# Side-chain substitutions in a minibinder against a Bacteroidota isochorismatase family protein

A binder for this site must bury nonpolar patches while satisfying the acidic side chains and exposed backbone groups that lie among them. The target is an isochorismatase family protein from Bacteroidota, and the binder is a helical miniprotein of 66 residues. All structures and outcomes here are computed, and none is measured.

Target sequence: MKGLLIIDMQNDSFPEKMPVHDLEGVVLRINKLAESFRKKNYLVIHIQHDGTLQNSCLPGTHGWQLIPSLIKEPKDLLVSKTVNDSFYGTELKNVLESEHIDTLVIAGFATDFCVDTTVRSAINKNYKVLIAGDCHTTFSRSFLSAEIIIRHHNLVWGYLIPTKYKAEVKTCDELIAQLQEA

Starting binder sequence: MSRRERRIRRLFRILRDLFYAHQRARNQLARAEREGGGREADRLREIVDALEEAARAVQDILADMI

Structure prediction before any mutation:
Amino acid sequence: MKGLLIIDMQNDSFPEKMPVHDLEGVVLRINKLAESFRKKNYLVIHIQHDGTLQNSCLPGTHGWQLIPSLIKEPKDLLVSKTVNDSFYGTELKNVLESEHIDTLVIAGFATDFCVDTTVRSAINKNYKVLIAGDCHTTFSRSFLSAEIIIRHHNLVWGYLIPTKYKAEVKTCDELIAQLQEA
Amino acid sequence: MSRRERRIRRLFRILRDLFYAHQRARNQLARAEREGGGREADRLREIVDALEEAARAVQDILADMI
Repeated sequence: MKGLLIIDMQNDSFPEKMPVHDLEGVVLRINKLAESFRKKNYLVIHIQHDGTLQNSCLPGTHGWQLIPSLIKEPKDLLVSKTVNDSFYGTELKNVLESEHIDTLVIAGFATDFCVDTTVRSAINKNYKVLIAGDCHTTFSRSFLSAEIIIRHHNLVWGYLIPTKYKAEVKTCDELIAQLQEA
Repeated sequence: MSRRERRIRRLFRILRDLFYAHQRARNQLARAEREGGGREADRLREIVDALEEAARAVQDILADMI
């Protein structure tokens, strides 16, 4: 069984003052990838950050809700987290085990925070990890553009020394093509 | 912290607990639907609907206080 993790695509993730790289394109590609998973009866799992400890992004508020442009279905699964790692102190491991998910495709926000932390946690937990390399984004720093941050993380993830499986970085289209061949 | 601020914080905690329960019930419903639906799925759907209604009520109270 395969699962698509869509991390932190919430209203508070994308304030107008801090634009991210290619949000519209990233959302379009995430929606396309998620639809491909649903058509194959694979699972789509939305990770929602609960910002209670930071007094922000509070569950049930507008800021906490998934962005309207993200397509959601009743069969999609939901998991909350309170730190960068989607596994730490969450239901995610229990959900994955109960659904017999051993392969994770990872997408969402932010490349260098919650996405990176979750990727490395999943690798260390012996999941087969595929990063959707054009389905995650972040904001620029004063000294480092978002485009370079995204490119750098995709490079590093592809070079990580494997645990049980070697992590792979694929485009949305490559991942969809692989799903159709299975 | 003022009495009003304390009441608001307690309401957000209730809302948070309702949404955590909602997520778990919704995930169980999704599984029950995949496994053929039936009475269990119907009961879980009732639970999900009740949690949504309760969450909306808390959101309405908070909207009046903020």

The binder lays its first helix across strands and loops of the target. Every substitution is made in that helix, and each mutant is built on and compared with the running best, initially the starting design.

## R16L, Q23R and R26K

The predicted grip of the R16L, Q23R, R26K mutant is far looser than before. In the starting design, binder R16 forms a salt bridge with target D50, and binder Q23 hydrogen-bonds to target Q48 and S80. Binder R26 bonds to the backbone of target E73 and D76.

Leucine cannot pair with a charge, arginine is longer than glutamine, and lysine lacks arginine's broad array of hydrogen-bond donors. The mutant has no reliable pose, and this comparison cannot apportion the loss. The starting design is kept.

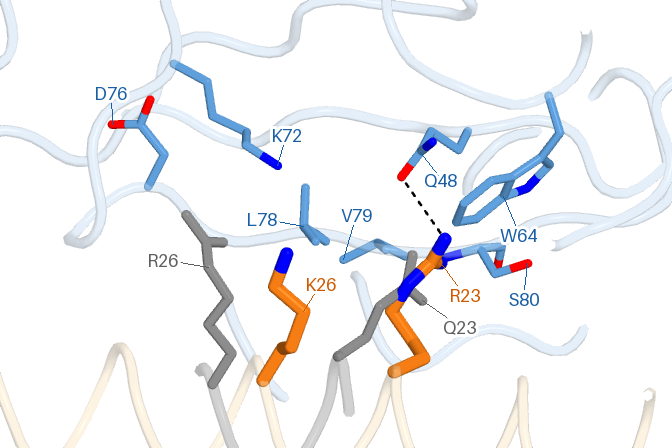
Q23R and R26K near target Q48, D76, L78 and S80, with old side chains in gray, new ones in orange and target residues in blue. The close-ups each come from a single predicted structure, whose polar contacts are dashed; the text counts only contacts that most of the models share.

## N27I

With N27I, the design is predicted to be a much looser binder than the running best. Binder N27 rests against target L77 and hydrogen-bonds to the backbone of L78, in a strand. Isoleucine offers no polar group to that backbone and branches close to the helix, either of which may explain why no dependable pose emerges. N27 stays.

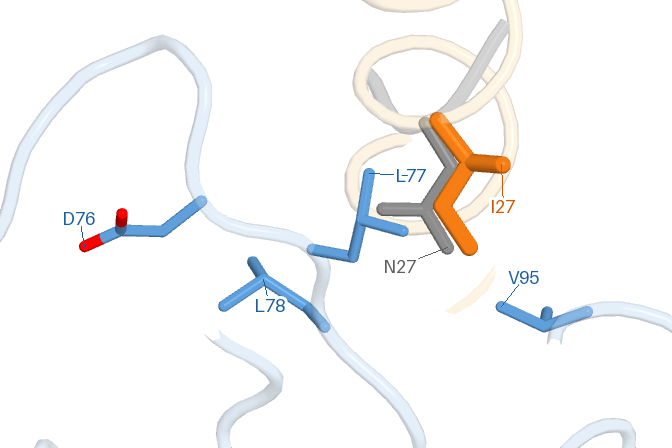
N27I, overlaid on the earlier design's pose, with target D76, L77 and L78.

## R31Y

In the R31Y mutant, the modelled interaction is greatly weakened. Binder R31 hydrogen-bonds to the backbone of target S98, whereas the tyrosine mutant settles into no clear position on the target. A rigid ring may fit poorly where a flexible chain lay. The substitution is dropped.

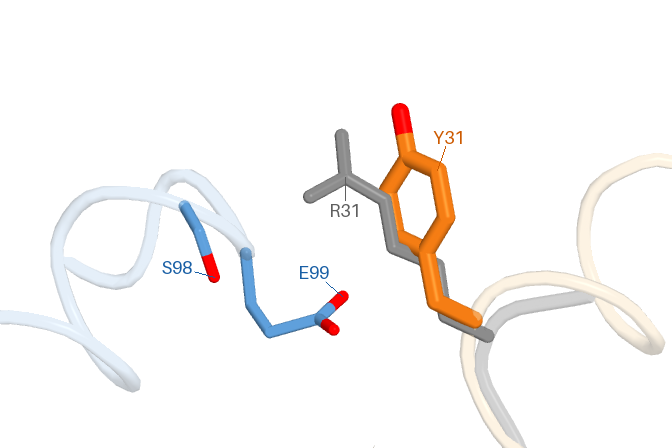
R31Y, overlaid on the earlier design's pose, with target S98 and E99.

## R31A

Introducing R31A sharply decreases the predicted affinity. Alanine is too short to reach the backbone of target S98, and the placement of the binder is again uncertain. Since a ring and a methyl group both fare badly, the position plausibly needs some reach as well as a suitable shape. The running best is unchanged.

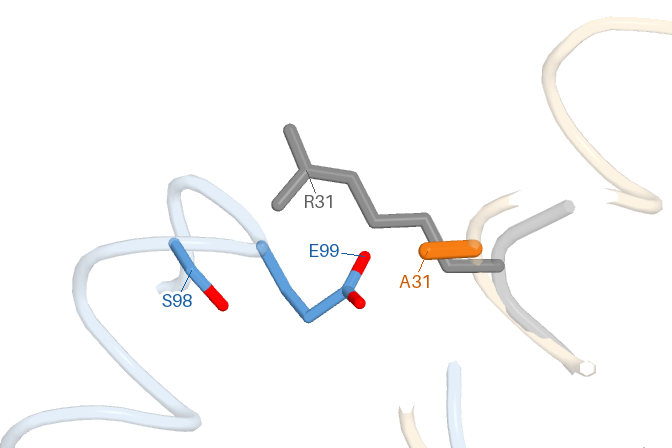
R31A, overlaid on the earlier design's pose, with target S98 and E99.

## Y20N, Q23V and R24K

The Y20N, Q23V, R24K mutant has a far looser computed grip. Binder Y20 hydrogen-bonds to target D50 and lies against D50 and S80, but the shorter N20 only grazes S80. Binder V23 keeps the contact with target L78 and loses the glutamine's bonds to Q48 and S80. Binder K24 still touches target E91, without the salt bridge of R24.

The smaller side chains appear to leave the middle of the interface underfilled, although no individual substitution can be blamed. None is retained.

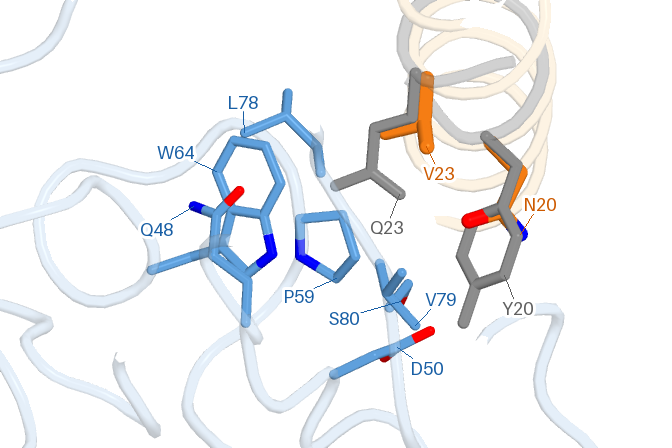
Q23V and Y20N with target Q48, D50, L78 and S80.

## F12H

F12H yields a binder predicted to be about as tight as the running best. Binder F12 lies on target L58 and T61, in a loop, while H12 contacts only L58. A smaller, more polar ring seems adequate at this end of the interface. With no clear gain, F12 remains.

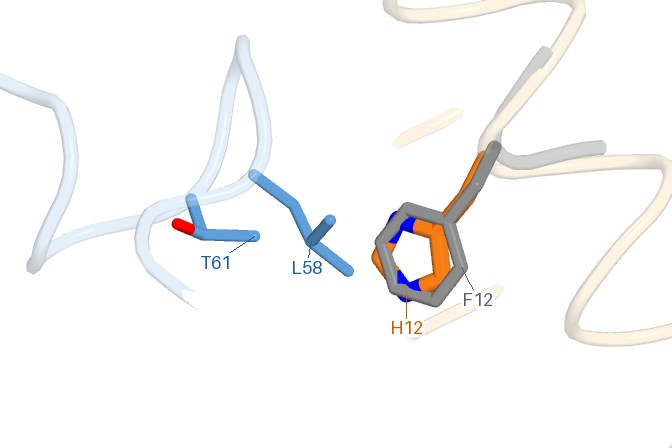
F12H with target L58 and T61.

## R24D, R26I and A30L

In the R24D, R26I, A30L mutant, the predicted interaction is much weaker. Aspartate reverses the charge that paired binder R24 with target E91. Isoleucine cannot make the bonds from binder R26 to the backbone of target E73 and D76, and leucine adds bulk where binder A30 meets target K75. No trustworthy pose is available to separate these effects, and the starting design stands.

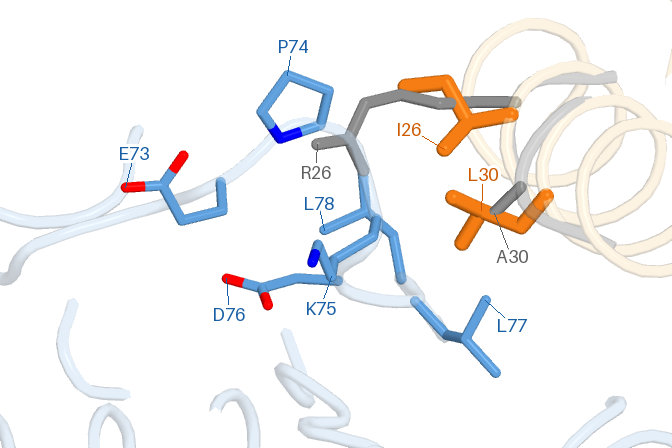
R26I and A30L, overlaid on the earlier design's pose, with target E73, P74, K75 and D76.

## Q23M

Introducing Q23M leaves the predicted affinity essentially unchanged. Binder M23 gives up the glutamine's hydrogen bonds to target Q48 and S80 and instead nestles against W64, L78 and S80. Binder Y20 gains a bond to target S80.

Packing by a long, unbranched side chain thus appears able to offset the lost polar contacts. The bond from binder R31 to target S98 also disappears, which suggests that its loss alone does not explain R31Y and R31A. Q23 is kept.

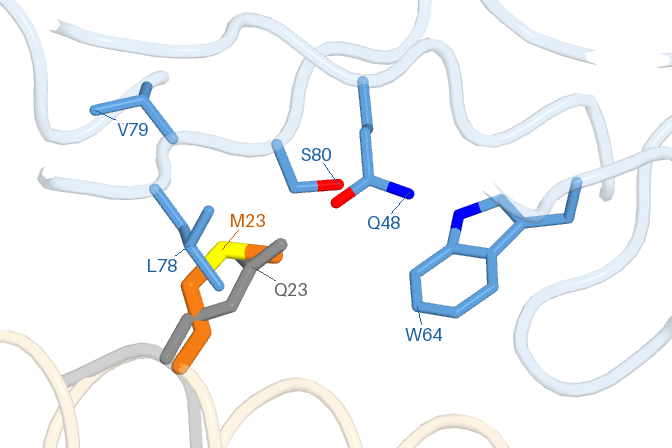
Q23M with target Q48, W64, L78 and S80.

## F12D, Y20F and R26L

The modelled grip of the F12D, Y20F, R26L mutant is far looser. Aspartate places a charge where binder F12 covered target L58, and phenylalanine lacks the hydroxyl that links binder Y20 to target D50. Leucine cannot reproduce the backbone bonds of binder R26.

Any of these could contribute, and the mutant has no well-defined pose. Every mutant that alters R26 has fared badly, but always with other substitutions present. This one is discarded.

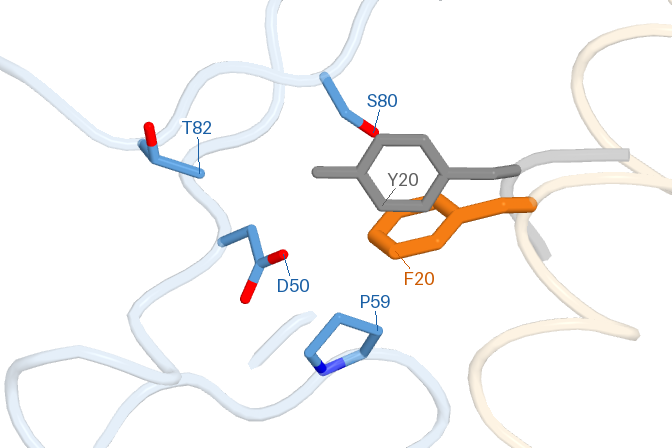
Y20F with target D50, P59, S80 and T82.

## R16L

R16L on its own gives a much looser predicted binder than the running best. Binder R16 lies along target P59 and pairs with D50, while the leucine mutant cannot be placed with confidence. The likely cause is that D50 loses its positive partner and faces a hydrocarbon instead. This substitution could by itself account for the first mutant's result. R16 is retained.

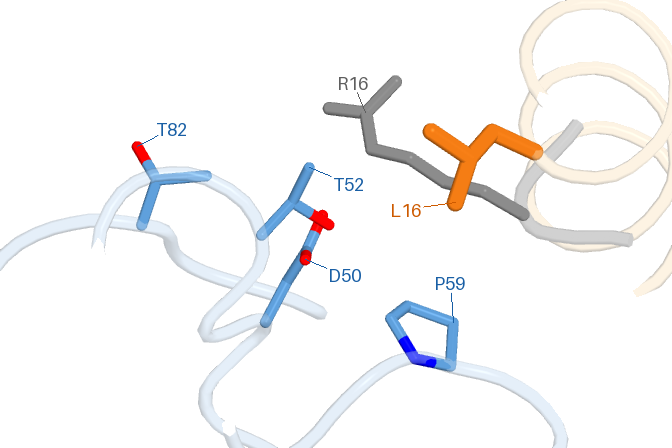
R16L with target D50, T52, P59 and T82.

## R34L

In the R34L mutant, the computed interaction is greatly weakened. Binder R34 lies against target L43 and forms a salt bridge with E99, in a helix. L34 makes no persistent contact, and the bond from binder R31 to target S98 is also lost. Arginine's length and charge probably secure this end of the binder helix, so R34 stays.

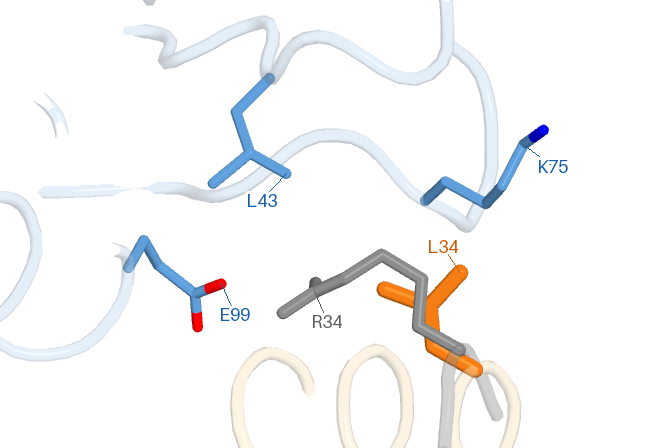
R34L with target L43, K75 and E99.

## F19V, R24D and R31L

Introducing F19V, R24D and R31L increases the predicted affinity. Binder V19 keeps the phenylalanine's contacts with target P59 and W64 but leaves G60. Binder D24 has no lasting contact, so the salt bridge to target E91 is gone. Binder L31 trades the bond to target S98 for packing against L77 and E99.

Elsewhere, binder R34 gains hydrogen bonds to the side chain and backbone of target N41, and binder Q23 loses its bond to the backbone of target S80. Leucine may supply a fit at position 31 that tyrosine and alanine lack, but no substitution is isolated here. R24D is tolerated in this setting, which points toward R26I or A30L in the earlier mutant that shared it. This design becomes the running best.

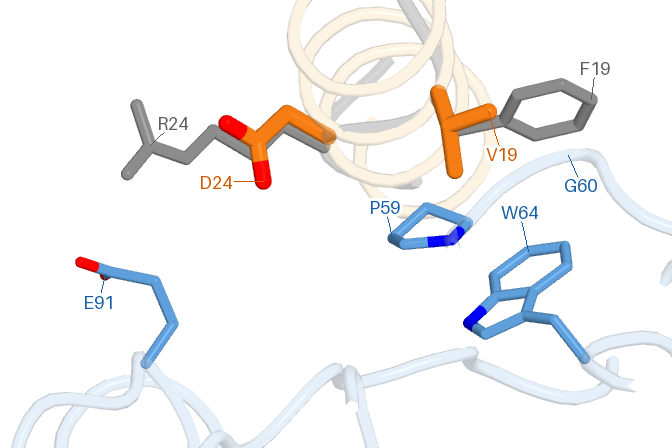
F19V and R24D with target P59, G60, W64 and E91.

## Q28K

The Q28K mutant's predicted grip is tighter than before. Neither glutamine nor lysine at binder position 28 makes a stable contact with the target. The only new contact is between binder L31 and target L43, so the contacts do not directly explain the gain. An effect on the charge or seating of the helix is possible. Q28K joins F19V, R24D and R31L in the running best.

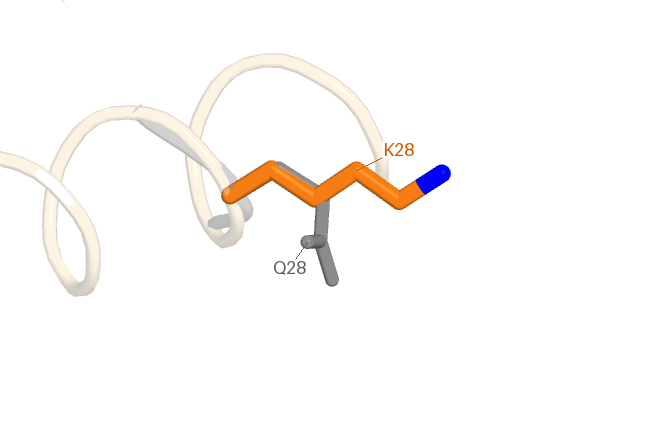
Q28K, with no target residue close enough to be drawn.

## A30V

With A30V, the binder is expected to be about as tight as the running best. Binder V30 keeps the alanine's contact with target K75 and also reaches L77, while binder L31 loses L43 and L77. Binder R26 exchanges packing on target P74 for a bond to its backbone. The added bulk seems merely to redistribute contacts, and A30 is kept.

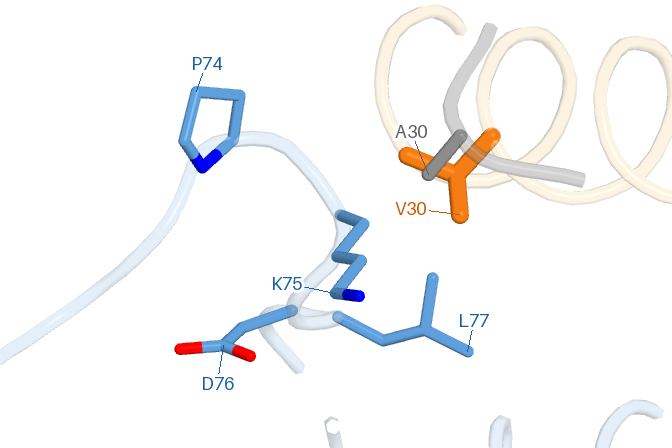
A30V with target P74, K75, D76 and L77.

## F12Y, D17A and A30V

In the F12Y, D17A, A30V mutant, the predicted interaction is preserved at about the same strength. Binder Y12 covers target L58 and T61 as phenylalanine does, and binder position 17 has no regular target contact before or after. V30 and its neighbors repeat the rearrangement seen with A30V alone. Binder Q23 regains its bond to the backbone of target S80, without evident benefit. These substitutions are not carried forward.

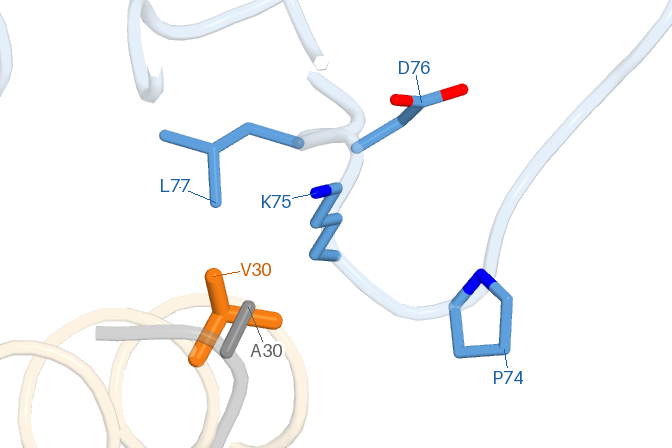
A30V in the F12Y, D17A, A30V mutant, with target P74, K75, D76 and L77.

## The resulting design

The best design overall carries F19V, R24D, Q28K and R31L. It is predicted to bind far more tightly than the starting design, and its interface is modelled with confidence.

Final binder sequence: MSRRERRIRRLFRILRDLVYAHQDARNKLALAEREGGGREADRLREIVDALEEAARAVQDILADMI

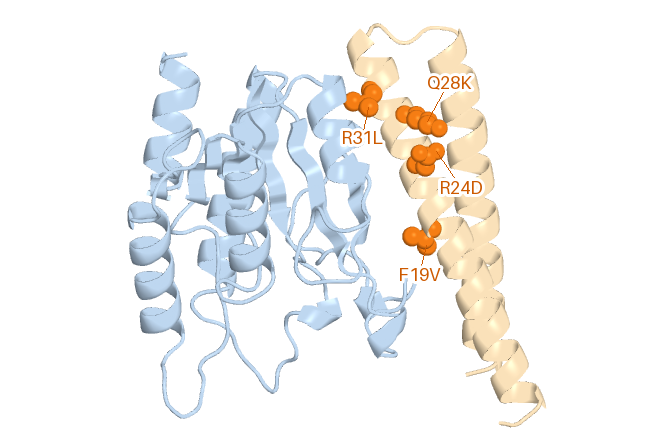
The final complex, with the target in pale blue, the binder in pale orange and side chains that differ from the start as orange spheres.

## What this target wants from a binder

The predictions favor arginine at binder positions 16 and 34, paired with target D50 and E99, and asparagine at 27, bonded to the backbone of target L78. An aliphatic replacement at any of these is very costly. They also favor keeping binder Y20 at target D50 and R26 at the backbone of target E73 and D76, although that evidence comes only from combined substitutions.

At binder position 31, leucine against target L43, L77 and E99 belongs to the favored combination, along with V19 and D24, while tyrosine and alanine are best avoided. Lysine is favored at 28 despite making no steady contact. The predictions allow more freedom elsewhere in the binder: position 12 accepts several aromatic rings, 23 accepts glutamine or methionine, and 30 accepts alanine or valine.